A cysteine sits at the base of this binding site, in the loop that tyrosine phosphatases use to cradle phosphate. The target is a phosphotyrosine protein phosphatase I domain-containing protein, and the design is a helical minibinder of 92 residues.

Target: MNILFVCRGNIGRSVMAEYLFNTLTEGKYAVQSAGTKLSGPEQPLRELSLAESVILCMKEEGLDVSEHKRTQLRPEMVEHADKIIVMAEPETIPRYLSQSNKMTYWNVPDVGVSPTLEGDRNIRDQIKSLVQDLVKMNSL

Starting design: SSAFLEDFEDPEGLREILRRIIRVLERHPEESEIKRKIIEKIERILEGEEPPAGIIESLVEIAKLLDELGMDDDEELNEAKEELKKILRRMR

This is the structural model for those sequences.
């Protein structure tokens, strides 16, 4: 089973989901993350000050996301996935994804304040709960 | 030229924001190291001299330097600064 998590920039929400899912399932399933609109190059999170609070809050879970390379969503990723979880703003979702029968939407907004550790903790905790439910509901 | 910005969501909008910042800063007589750094960073981006992997950090640094510069009474600069910060917040 191949799961793809998608948010806008592949800096926060989808990265958190990927790493939390991988840890909860003990690495038994293929999992990736991507962004609908990177607005910049594919580069590791450690090079982005915008990712600092994500790196810190994930470290609190014992997870190091600093070397995660942000990835632009592509049609072949949708083709290869069995299940796709989308947290990206709806206006950024490309047609090849929005028309897919593999898509489930999670309403996890990346709120419009400057990224803070507390803000990213709240997003992480919401996603952790959703990932736990996903694993339970699909008998993973 | 500035082809490196084509990976961004609105490259022309970003170029216009950056050019506006330079225009405002250059019409003010006060010289400072912060002002010079801002202009130098913007010019490197606009002229394609900044590698793609460093452009986001350069934009973050420009926003920080603008806050440090403290020209709070210039409405045009404040508008351009807030537009840049919106773009940065949307990158996640």
């Amino acid at each position: 089973m191949n799961i793809l998590f998608v948010c806008r920039g592949n800096i926060g929400r989808s990265v958190m989901a990927e790493y939390l899912f991988n840890t909860l399932t003990e690495g038994k399933y293929a999992v990736q993350s991507a962004g609908t609109k990177l607005s910049g190059p594919e580069q590791p999170l450690r090079e982005l000050s915008l990712a600092e609070s994500v790196i810190l809050c994930m470290k609190e879970e014992g997870l190091d996301v600093s070397e995660h390379k942000r990835t632009q969503l592509r049609p072949e990723m949708v083709e290869h996935a069995d299940k796709i979880i989308v947290m990206a703003e709806p206006e950024t979702i490309p047609r090849y994804l929005s028309q897919s029968n593999k898509m489930t939407y999670w309403n996890v907004p990346d709120v419009g304040v400057s990224p803070t550790l507390e803000g990213d903790r709240n997003i992480r905790d919401q996603i952790k709960s959703l990932v736990q439910d996903l694993v339970k509901m699909n008998s993973l | 030229s500035s082809a490196f910005l084509e990976d961004f969501e609105d490259p022309e909008g970003l170029r216009e924001i950056l050019r506006r910042i330079i225009r405002v800063l250059e019409r003010h007589p006060e010289e400072s190291e912060i002002k010079r750094k801002i202009i130098e960073k913007i010019e490197r981006i606009l002229e394609g001299e900044e590698p793609p992997a460093g452009i986001i950090e350069s934009l973050v640094e420009i926003a920080k330097l603008l806050d440090e510069l403290g020209m709070d009474d210039d409405e045009e600069l404040n508008e351009a600064k807030e537009e840049l910060k919106k773009i940065l917040r949307r990158m996640r």

All structures and binding outcomes here are computed, and none has been measured.

At the start, the binder's fourth helix rests I56, E57 and V60 against target residues L48 to L50. Its last residues, R89 to R92, meet the loops around target R8 and D110. Each step makes replacements in the best design so far.

## Step 1: R92I

Problem: What consequence does R92I have for binding?

Solution: Predicted binding weakens. The binder's terminal arginine forms salt bridges with target D110 and D120 and lies against I11 and P115. Isoleucine has no charge to offer those aspartates, a plausible cause, though the variant yields no reliable pose. R92 stays.

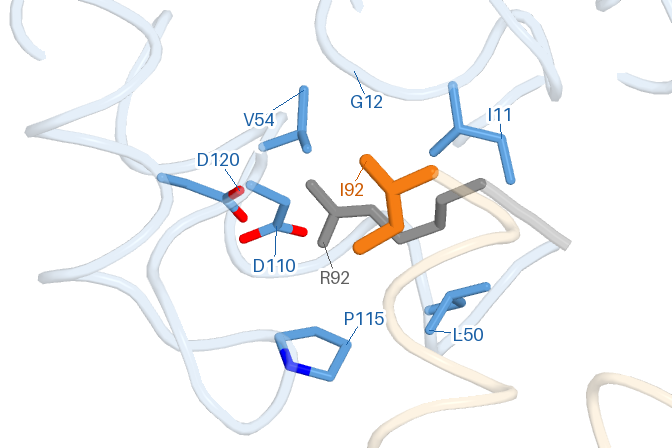
R92I near target I11, D110 and D120, with the old side chain gray, the new one orange and target residues blue. Dashes in these pictures mark polar contacts in a single prediction; the discussion ignores those that don't recur across predictions.

## Step 2: E57Y

Problem: Is E57Y positive, negative or null for affinity?

Solution: Negative, the prediction says. Binder E57 hydrogen bonds to both the backbone and side chain of target S49. A bulky tyrosine probably cannot copy that carboxylate's grip, although its placement is uncertain. E57 stays.

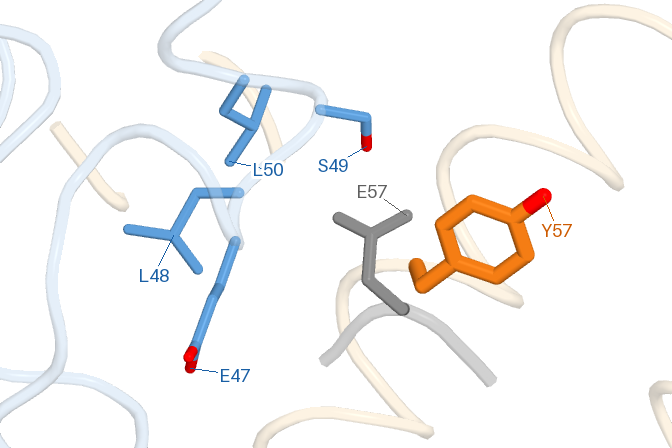
E57Y beside target E47, L48, S49 and L50.

## Step 3: D7N and R92A

Problem: True or false: the variant with D7N and R92A binds less tightly than the best design so far.

Solution: True, as modelled. D7, in the binder's first helix, only grazes target S39, while alanine at 92 cannot form the arginine's salt bridges. With no dependable pose, neither replacement can be singled out, and both are dropped.

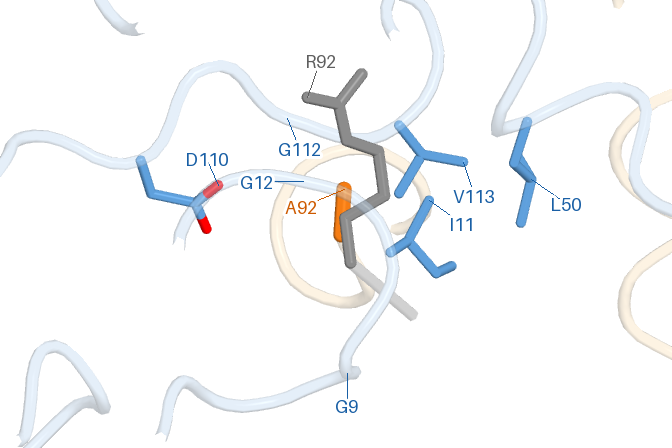
R92A among target G9, I11, L50 and D110.

## Step 4: D7M and E9D

Problem: Would D7M with E9D make a stronger or weaker binder?

Solution: Neither; predicted binding is comparable. Binder M7 rests on target S39 and hydrogen bonds to it through its own backbone. Binder D9 keeps the salt bridge to target R8 and adds one to K37. These extra contacts bring no evident benefit, so the starting design stands.

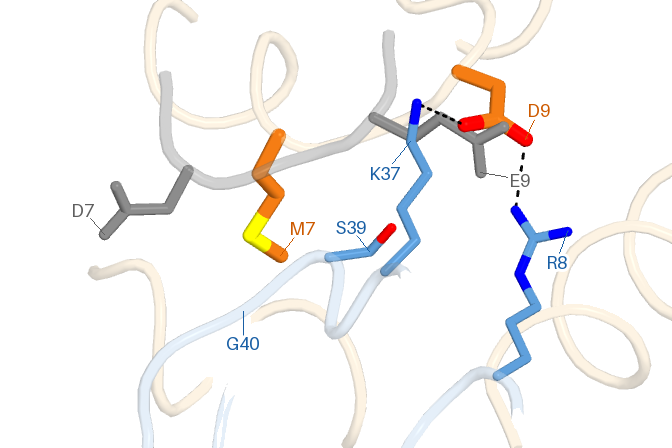
D7M and E9D near target R8, K37 and S39.

## Step 5: K85W

Problem: What does K85W do to binding?

Solution: Predicted binding becomes far stronger. The lysine, in the binder's fifth helix, has no lasting target contact, whereas tryptophan lies across target V113, S114 and P115. Its broad ring likely buries this loop surface. Nearby, binder R89 gains a salt bridge with target D110 and a hydrogen bond to the V113 backbone. K85W is carried forward.

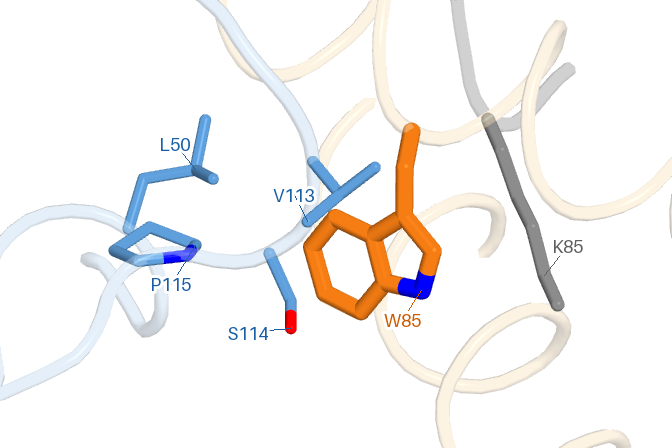
K85W beside target V113, S114 and P115.

## Step 6: E57V and K86Y

Problem: How does E57V with K86Y rate for affinity: positive, negative or null?

Solution: Negative, by prediction. Valine gives up the hydrogen bonds to target S49, and position 86 merely goes from brushing target G112 to brushing V113. The lost bonds are the likelier cause, given step 2, but the pair leaves that unproven. Neither is kept.

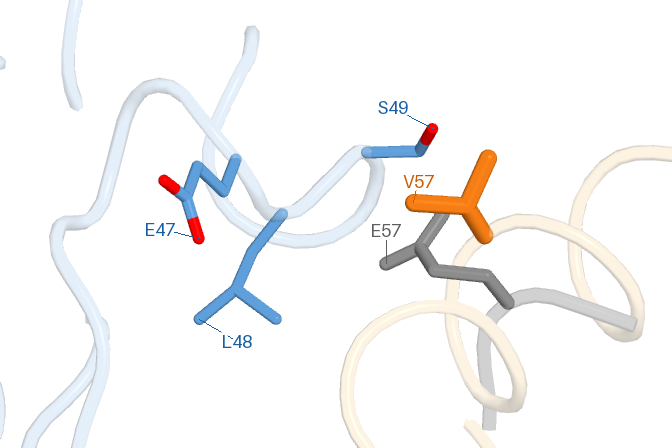
E57V beside target E47, L48 and S49.

## Step 7: R92I

Problem: True or false: with W85 in place, R92I loosens binding.

Solution: True; predicted binding is far weaker. Isoleucine still touches target I11, L50 and P115 and makes backbone hydrogen bonds, but the salt bridges from position 92 vanish. Binder R89 picks up target D120, apparently without making up the loss. R92 stays.

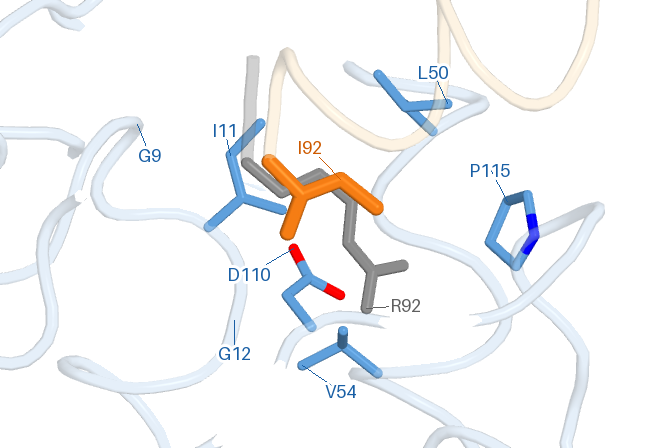
R92I among target G9, I11, L50, D110 and P115.

## Step 8: A53D

Problem: Would you call the A53D variant a stronger or weaker binder?

Solution: Stronger, as computed. This binder loop alanine scarcely reaches target P41, and aspartate makes no persistent contact, so the contacts do not explain the gain. A53D is carried forward alongside K85W.

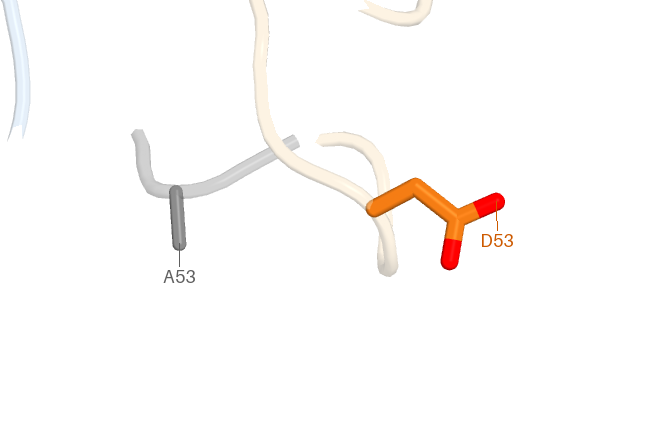
A53D, with the old binder laid onto the new pose and no target residue close enough to draw.

## Step 9: M91Q and R92I

Problem: What consequence do M91Q and R92I together have for binding?

Solution: Predicted binding becomes far weaker. Binder position 91 trades contact with target R8 for a hydrogen bond to S39, while position 92 again loses its salt bridges. R92I is costly alone in step 7, so the glutamine's effect is unclear. Both are dropped.

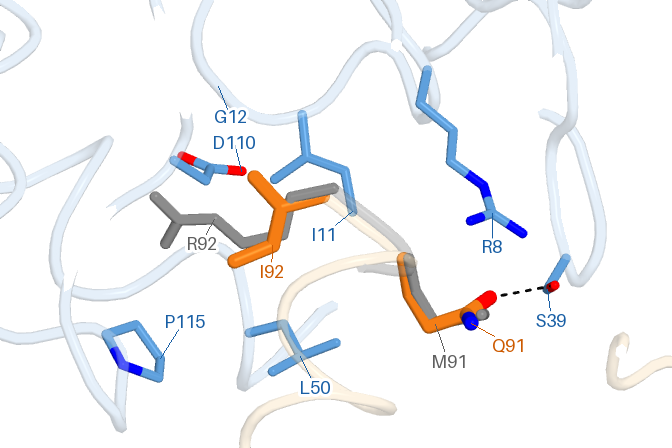
M91Q and R92I near target R8, I11, S39 and D110.

## Step 10: R92I

Problem: With D53 present, is R92I alone positive, negative or null for affinity?

Solution: Strongly negative in the prediction. The isoleucine backbone hydrogen bonds to target G9, N10 and I11, yet the side chain cannot pair with D110 or D120. Extra backbone bonding seems a poor substitute for the arginine, which stays.

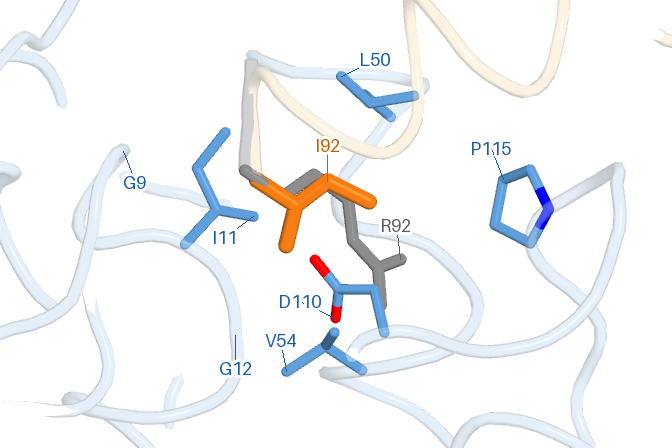
R92I beside target G9, I11, L50 and D110.

## Step 11: R92M

Problem: True or false: the R92M variant binds less tightly than the best design so far.

Solution: True, and by a wide predicted margin. Methionine is long and flexible, and it preserves the arginine's contact with target I11 and L50. It forms no salt bridges, however, suggesting that filling the space is not enough. It is discarded.

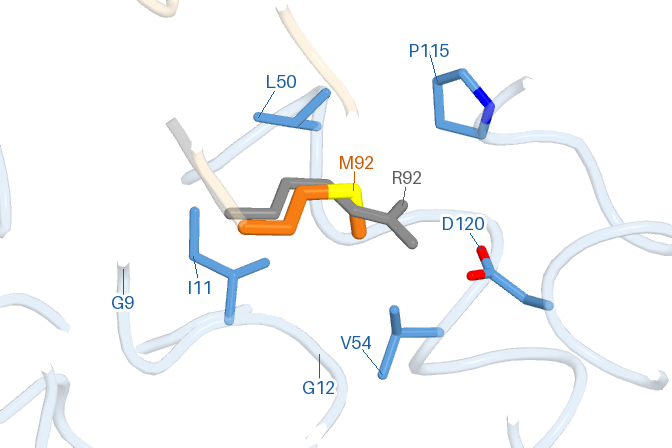
R92M among target G9, I11, L50 and D120.

## Step 12: W85N

Problem: Would W85N give a stronger or weaker binder?

Solution: Far weaker, as modelled. Asparagine still meets target S114 and P115 but misses V113, and binder R92 loses its packing against target D110 and P115. As with the original lysine, a polar side chain seems unable to cover this loop as tryptophan does. W85 stays.

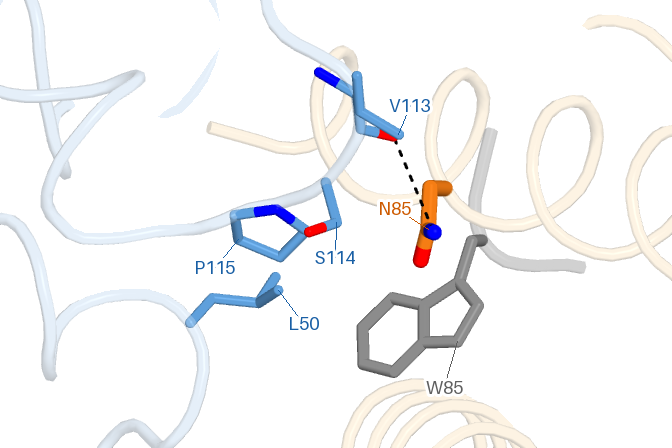
W85N beside target V113, S114 and P115.

## Step 13: K86N

Problem: How does K86N affect binding?

Solution: Computed binding weakens. Binder K86 only skims target G112, and asparagine has no stable contact. Binder R89 gains contact with target G112 while binder R92 loses target P115, but these shifts give no clear explanation. K86 stays.

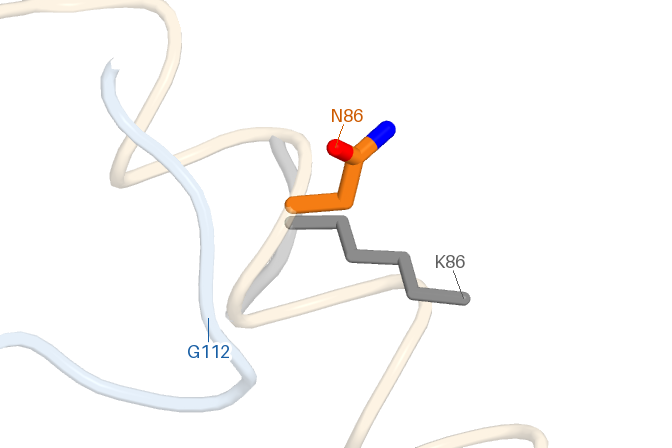
K86N near target G112.

## Step 14: I56E and K64F

Problem: Is I56E with K64F positive, negative or null for affinity?

Solution: Positive, by prediction. Both sit in the binder's fourth helix. E56 retains the isoleucine's contact with target S39, adding a hydrogen bond to it and a salt bridge with target R70. F64 settles against target S49 and P115, where lysine had no regular partner. Charge pairing, aromatic packing or both could be responsible, and the pair is carried forward.

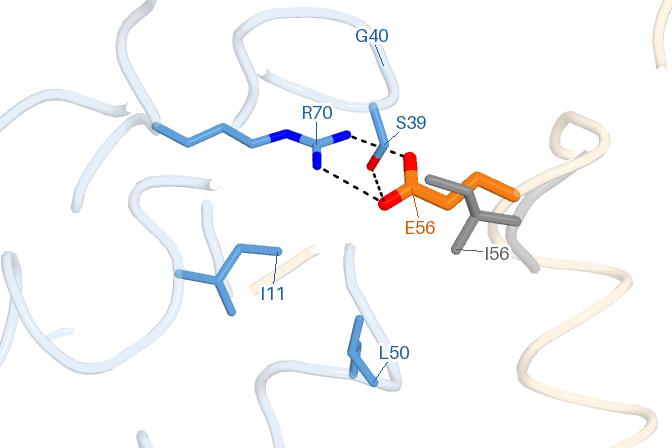
I56E near target S39, G40, L50 and R70.

## Step 15: R92K

Problem: True or false: the R92K variant binds less tightly than the best design so far.

Solution: True; it is expected to bind far less tightly. Lysine keeps the salt bridge to target D120 and hydrogen bonds to S53, but loses D110 and the bond to the L50 backbone. Binder F64 also loses its contacts. Charge alone seems insufficient: arginine's broad guanidinium group can probably span partners that a single amine cannot. R92 stays.

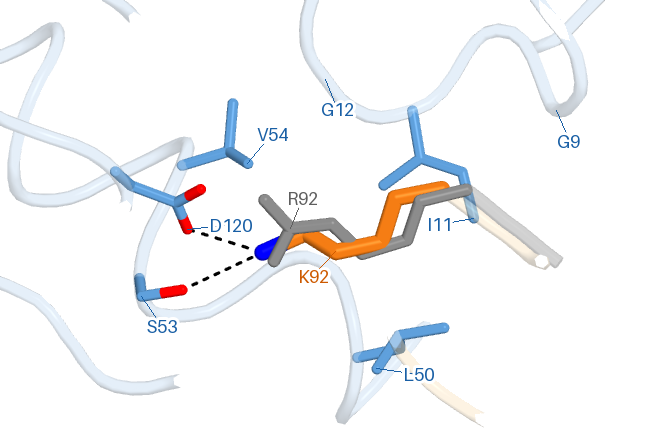
R92K among target I11, L50, S53 and D120.

## Step 16: E57L

Problem: Would you call the E57L variant a stronger or weaker binder?

Solution: Far weaker, according to the prediction, and no trustworthy pose emerges. Leucine's side chain cannot accept the hydrogen bonds that glutamate takes from target S49. Losing that polar fit would also account for the tyrosine and valine results. E57 stays.

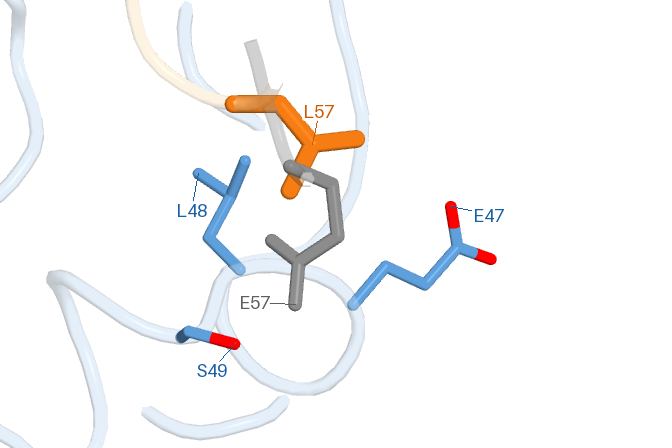
E57L beside target E47, L48 and S49.

## What this target wants

The best design overall comes from step 14. It carries A53D, I56E, K64F and K85W, and is predicted to bind far more strongly than the start.

Final design: SSAFLEDFEDPEGLREILRRIIRVLERHPEESEIKRKIIEKIERILEGEEPPDGIEESLVEIAFLLDELGMDDDEELNEAKEELWKILRRMR

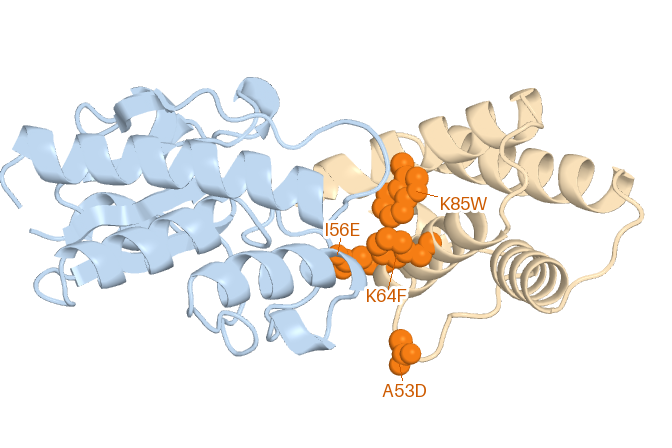
The final complex, with the target pale blue, the binder pale orange and side chains that differ from the start as orange spheres.

The predictions favor a binder anchored at positions 92, 57 and 85. Position 92 calls for arginine, pairing with target D110 and D120 while lying against I11 and L50. Position 57 calls for glutamate, hydrogen bonded to target S49. Position 85 does best with tryptophan, spread over the target loop from V113 to P115.

Around these anchors, the predictions favor glutamate at 56, facing target S39 and R70, together with phenylalanine at 64, against target S49 and P115, though these are tested only as a pair. They also prefer aspartate at 53 and lysine at 86, for reasons the contacts leave open.

The replacements to avoid, on this computed evidence, are hydrophobic residues or even lysine at 92, aliphatic or aromatic residues at 57, and a small polar residue at 85. Added contacts are no guarantee either: those from positions 7 and 9 leave predicted binding about the same.